Engineer: The target is a STAS domain-containing protein from Actinoalloteichus: MTMHDRAERDALGQASQPGTSEDEHTHFTLATEPCGAGGVVVRASGEIDMLTAPRLREELLGLLDAGHRVILDLDRVDFLGSSGLAALVDAHRHEAPATAGFALVADSRTVVRPLEVTGLDRVLSIHPTVERAQESFGIPSE

The starting design is a 65-residue minibinder: SPSWEEAYLHLRIITAYAKDGGHSRKRVIEDLKKGIKRLKEAGEKSEEVKKVLKEAEEVLKKLSQ

Where do they meet?

Analyst: The target site has a largely nonpolar stretch, including Phe79, Leu85, Ala86, Val89 and Val117, along with Ser82, Ser83 and charged residues such as Glu47, Arg57, Asp90, Arg93 and Arg113. The binder covers it with its first two helices and their connecting loop. These binders have not been made or tested, so structures and outcomes alike are predictions. Each candidate is built on and compared with the reference, the best design so far.

Engineer: Does Glu6→Ala gain or lose affinity?

Analyst: It is predicted to lose affinity. Binder Glu6, in the first helix, forms a salt bridge with target Arg57, though it also lies near the like-charged Asp90. The candidate cannot be placed reliably, but losing that bridge is a plausible cause.

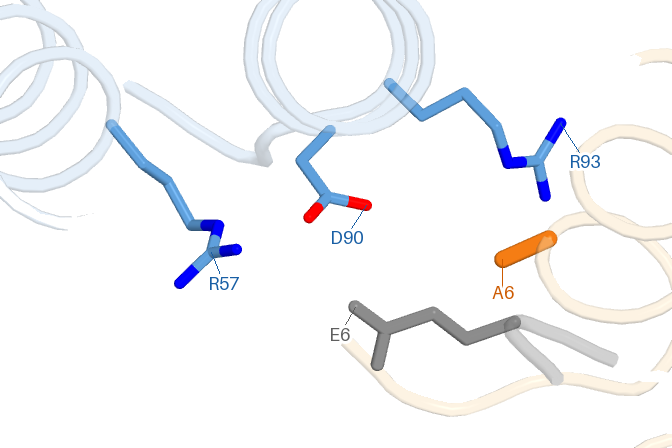
Glu6→Ala, with the old side chain gray, the new one orange, and target Arg57, Asp90 and Arg93 blue. The close-ups each come from a single predicted structure, whose polar contacts are dashed; the text goes by what most predictions agree on, which may be fewer bonds.

Engineer: How would binding shift with Leu9→Glu/Gly21→Pro/Arg38→Lys?

Analyst: It is expected to strengthen, making this the reference. Binder Leu9 rests against target Val89 and Arg93, whereas glutamate only grazes Arg93, and binder Glu5 loses its bridge to that arginine. Binder positions 21 and 38 make no lasting contact. Proline might stiffen the loop, but the contacts don't explain the gain.

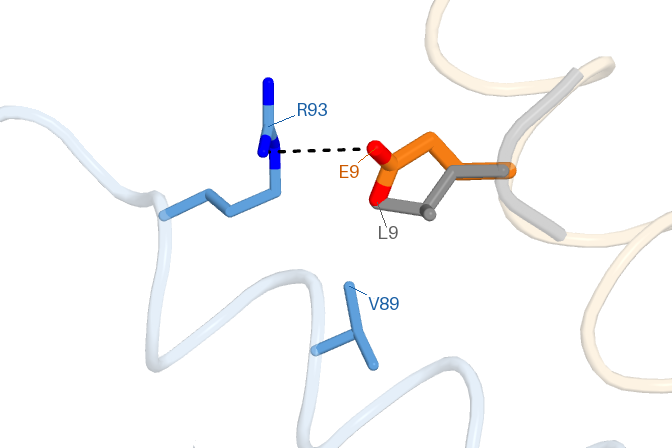
Leu9→Glu beside target Val89 and Arg93.

Engineer: Does Glu6→Arg/His10→Lys/Ile14→Asn reduce affinity?

Analyst: Yes, predicted affinity falls sharply, with no dependable binding arrangement. In the reference, binder His10 touches target Ala86 and hydrogen-bonds to Asp90, while binder Ile14 meets target Ser82. Both contacts may suffer, and the new arginine could repel target Arg57.

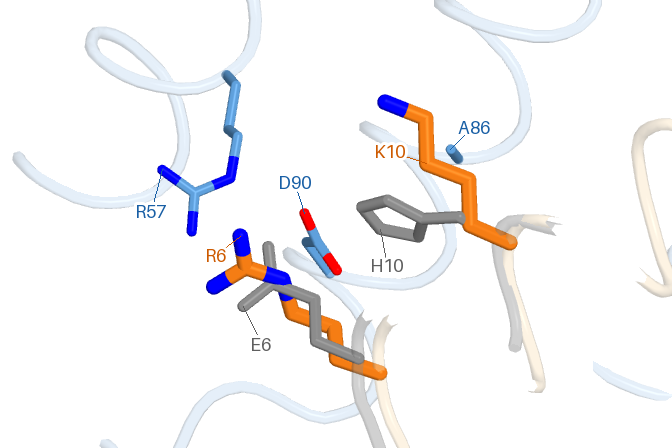
Glu6→Arg/His10→Lys with target Arg57, Ala86 and Asp90.

Engineer: What's the likely effect of Glu9→Ile/Asp31→Leu?

Analyst: A large loss in modelled binding, leaving the placement uncertain. Binder Asp31, in the second helix, hydrogen-bonds to target Ser82, which leucine's side chain cannot do. Binder Glu9 has little contact to lose, but its replacement may also contribute.

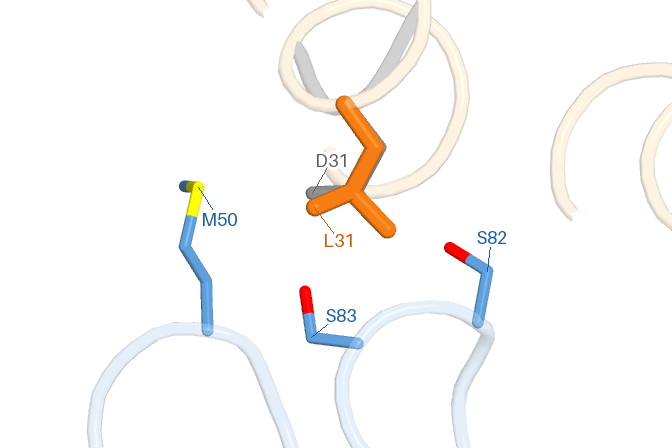
Asp31→Leu overlaid on the earlier pose, with target Met50, Ser82 and Ser83.

Engineer: Does His23→Met disrupt association?

Analyst: Yes, severely in the prediction, which yields no trustworthy complex. His23 sits in the binder's loop without a stable target contact, so the interface offers no explanation.

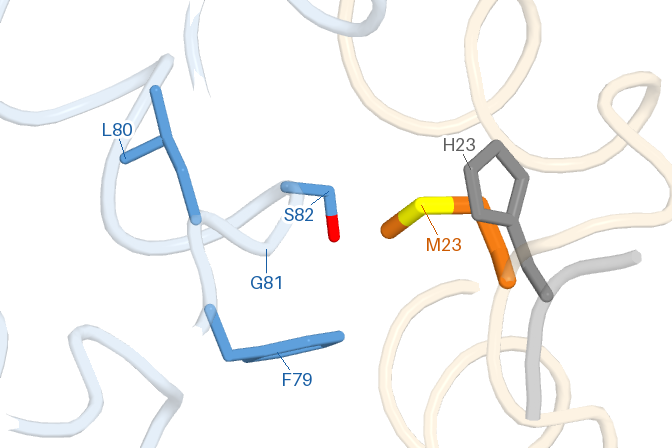
His23→Met overlaid on the earlier pose, with target Phe79, Leu80, Gly81 and Ser82.

Engineer: Is the Pro2→Ile candidate tighter or looser than the reference?

Analyst: Much looser, as computed, and its position is unresolved. Binder Pro2 has no steady partner on the target. Proline may help start the first helix, though that is conjecture.

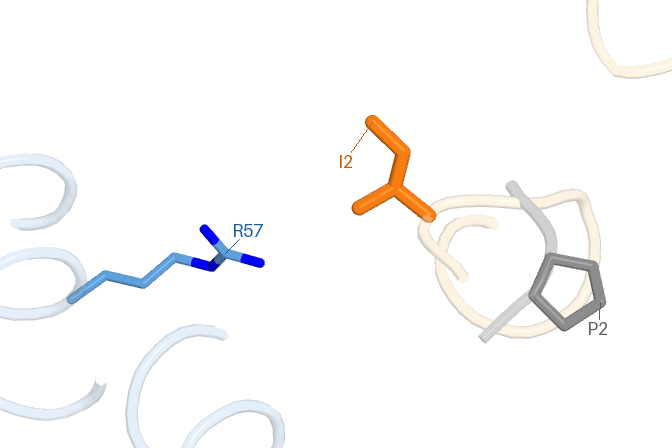
Pro2→Ile overlaid on the earlier pose, with target Arg57.

Engineer: Does His10→Tyr/Arg27→Met gain or lose affinity?

Analyst: It loses a great deal of predicted affinity and has no convincing fit. Binder Arg27 pairs with target Glu47 and leans on Phe79. Methionine lacks the charge, and tyrosine may be too long to reproduce histidine's bond to target Asp90. Either could be responsible.

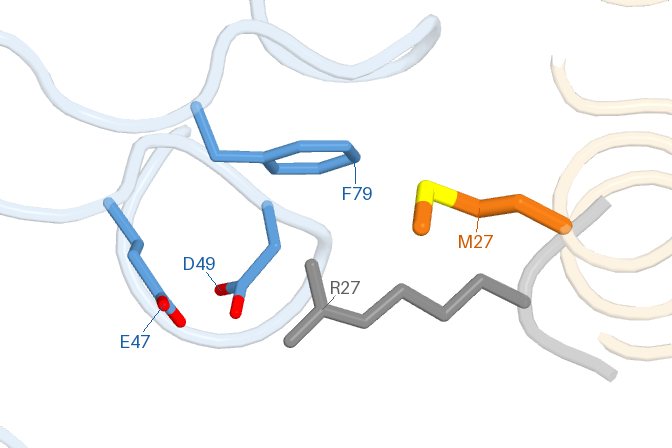
Arg27→Met with target Glu47, Asp49 and Phe79.

Engineer: How would binding shift with Glu6→Ser/Glu9→Asp/Asp20→Asn?

Analyst: It is expected to weaken. Binder positions 6 and 20 give up salt bridges to target Arg57 and Arg113, although Asn20 makes a backbone hydrogen bond with the latter. Binder Asp9 gains a bridge to target Arg93, and binder Tyr17 reaches target Thr118, but these apparently fail to compensate.

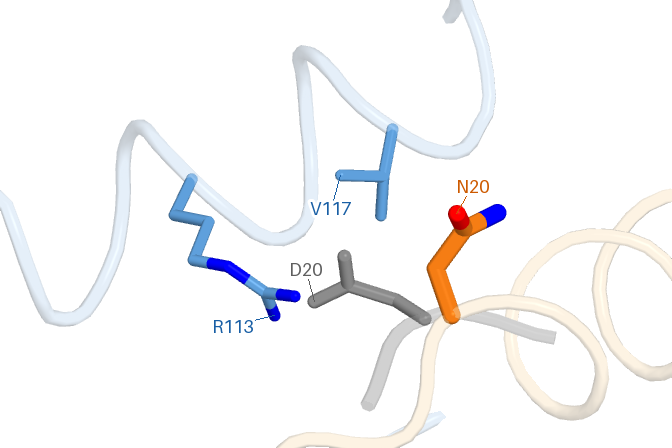
Asp20→Asn with target Arg113 and Val117.

Engineer: Does Ile14→Tyr reduce affinity?

Analyst: No, predicted affinity rises greatly, and this becomes the reference. Isoleucine in the binder's first helix touches only target Ser82, while tyrosine also covers Ala86. The broad ring probably fills space over these small side chains that isoleucine leaves open.

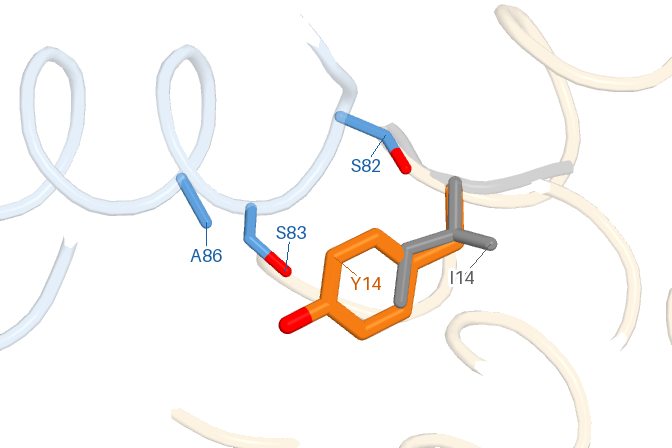
Ile14→Tyr with target Ser82, Ser83 and Ala86.

Engineer: What's the likely effect of His10→Gln?

Analyst: A large predicted loss. Glutamine only brushes target Ala86 and drops the hydrogen bond to Asp90, while binder Tyr14 also loses touch with Ala86. Glutamine can form hydrogen bonds too, so histidine's ring shape seems to matter.

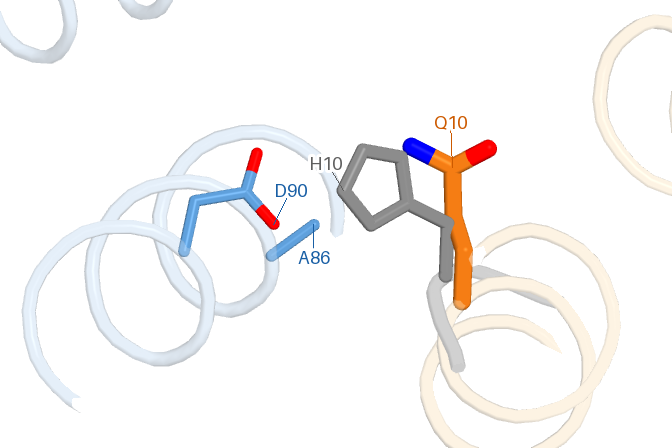
His10→Gln with target Ala86 and Asp90.

Engineer: Does Ser24→Asp/Glu30→Ala disrupt association?

Analyst: No, modelled association improves, and both substitutions carry forward. Binder loop position 24 gains contact with target Phe79, while position 30 stays against target Met50. Alanine may suit that nonpolar neighbour better, but the two effects can't be separated.

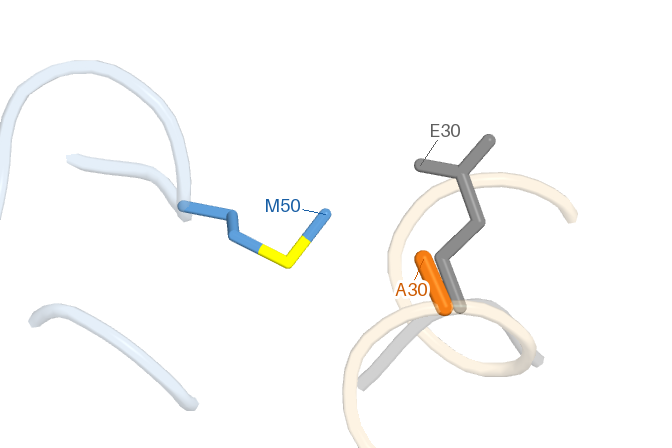
Glu30→Ala beside target Met50.

Engineer: Is Tyr14→Ile/Val52→Ala tighter or looser than the reference?

Analyst: Far looser, by prediction. Binder position 14 loses target Ala86, and binder Asp31 loses a hydrogen bond to the backbone of target Ser83. That fits tyrosine's earlier benefit, although shrinking Val52, off the interface in the binder's third helix, could also affect the fold.

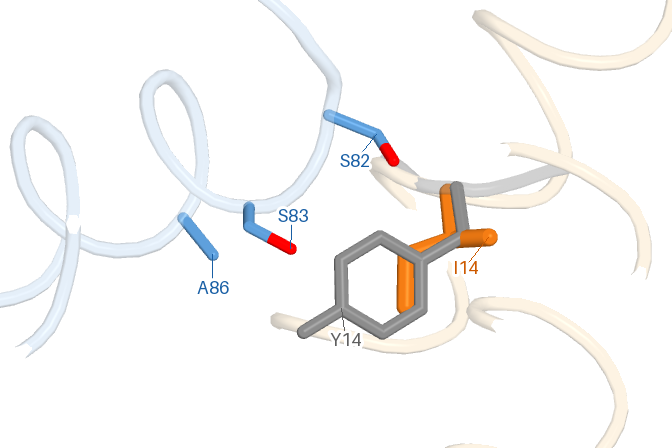
Tyr14→Ile with target Ser82, Ser83 and Ala86.

Engineer: Does Ile13→Thr/Tyr17→Phe/Asp20→Asn gain or lose affinity?

Analyst: Computed affinity drops steeply, and no reliable pose emerges. Binder Ile13 nestles against target Leu85 and Val89, and binder Tyr17 spans target Gly81, Ser82, Leu85, Pro114 and Thr118. The candidate sheds nonpolar surface, a ring hydroxyl and the charge facing target Arg113 together, so no single cause stands out.

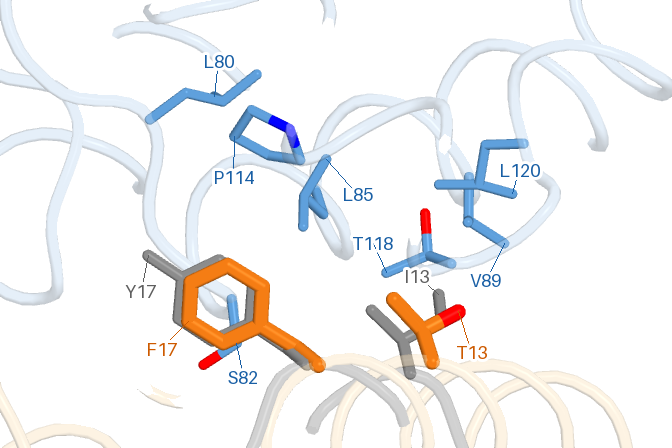
Ile13→Thr/Tyr17→Phe with target residues including Ser82, Leu85, Val89, Pro114 and Thr118.

Engineer: How would binding shift with Pro2→Ile/Tyr14→Ile/His23→Met?

Analyst: It is expected to weaken greatly. Binder Met23 reaches target Arg113, and position 2 still has no partner. Meanwhile, binder positions 14, 17 and 31 lose target Ala86, Pro114 and the Ser83 backbone, respectively, which may outweigh the new contact.

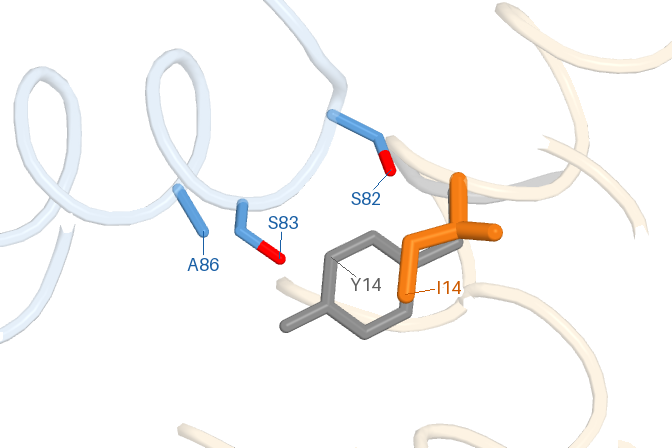
Tyr14→Ile beside target Ser82, Ser83 and Ala86.

Engineer: Does Tyr14→Ile/His23→Met reduce affinity?

Analyst: Yes, predicted affinity falls heavily even with binder Pro2 intact. The contacts with target Ala86 and the Ser83 backbone disappear again, binder Asp24 leaves target Phe79, and binder Met23 finds no lasting partner. Both substitutions remain suspects.

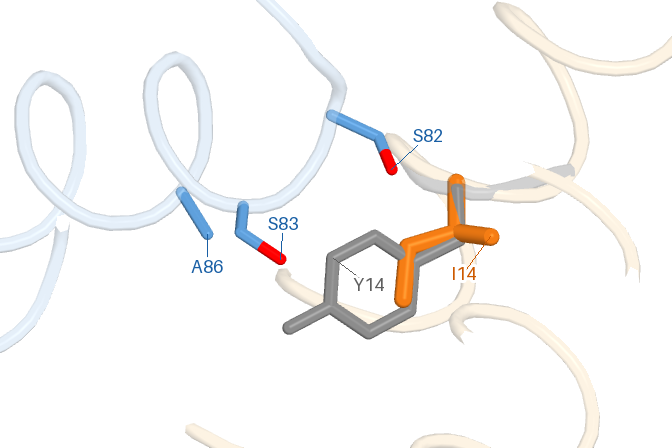
Target Ser82, Ser83 and Ala86 around Tyr14→Ile.

Engineer: What's the likely effect of His23→Met/Val52→Ala/Lys61→Glu?

Analyst: A large loss in computed binding. None of these positions in the binder's loop and third helix holds the target before or after, so contacts leave this unexplained.

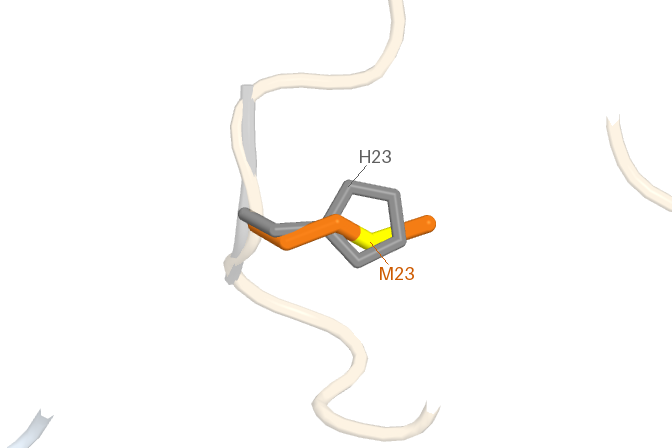
His23→Met, with no target residue near enough to draw.

Engineer: Does Glu6→Lys/Tyr17→Lys/Asp20→Leu disrupt association?

Analyst: Yes, predicted association is badly disrupted, with no credible placement. The candidate removes the acidic partners of target Arg57 and Arg113 and swaps the well-packed ring of binder Tyr17 for a positive charge, any of which could hurt.

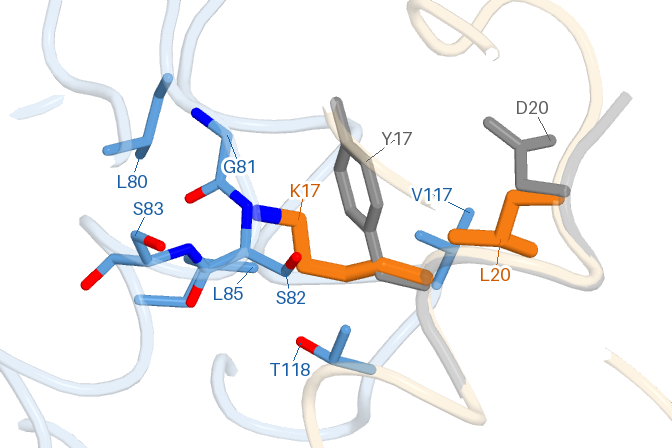
Tyr17→Lys/Asp20→Leu overlaid on the earlier pose, with target residues including Gly81, Ser82, Leu85, Val117 and Thr118.

Engineer: Is His23→Met/Val28→Ala tighter or looser than the reference?

Analyst: Tighter in the prediction, and this becomes the reference. Binder Met23 now lies against target Pro114 and Val117, suitable nonpolar partners, while binder Tyr17 loses target Leu85, Pro114 and Thr118. Position 28, in the binder's second helix, makes no steady contact either way. Every earlier Met23 candidate fares badly, so the smaller alanine may let the loop settle differently, but Val28→Ala never appears alone.

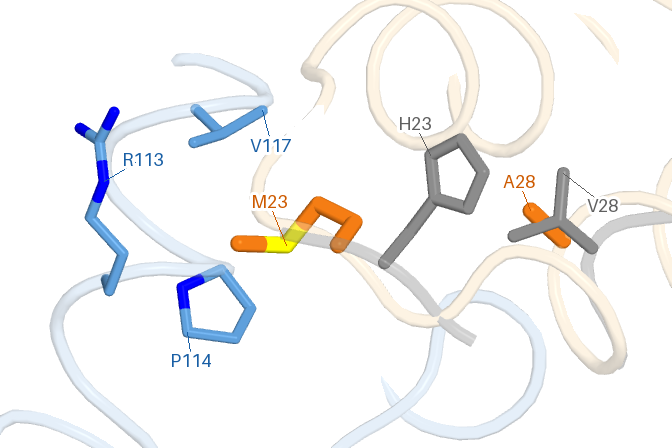
His23→Met/Val28→Ala with target Arg113, Pro114 and Val117.

Engineer: Which design is best overall?

Analyst: That one, with a confidently modelled interface and far better predicted binding than the start: SPSWEEAYEHLRIYTAYAKDPGMDRKRAIADLKKGIKKLKEAGEKSEEVKKVLKEAEEVLKKLSQ

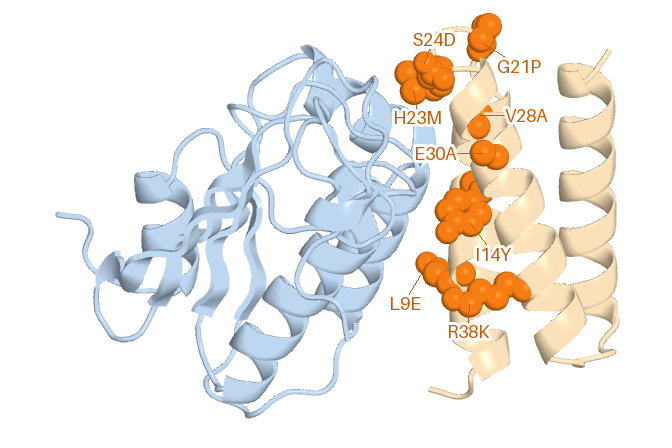
The final complex, with the target pale blue, the binder pale orange and side chains that differ from the start as orange spheres.

Engineer: What does this target want from a binder?

Analyst: On the binder's first helix, the predictions favor histidine at 10 for target Asp90, a nonpolar side chain at 13 for Leu85 and Val89, and tyrosines at 14 and 17 over the target's small Gly81, Ser82 and Ala86. Around these, they favor binder acids at 6 and 20 facing target Arg57 and Arg113, arginine at 27 facing target Glu47 and Asp49, and aspartate at 31 bonding to target Ser82 and Ser83. Single substitutions support binder Glu6, His10 and Tyr14 most directly. The predictions argue against removing those paired charges, replacing the rings at 10 and 14, or assuming that positions without contacts are free to change. Methionine at 23 is favored only alongside binder Ala28, where it reaches target Pro114 and Val117.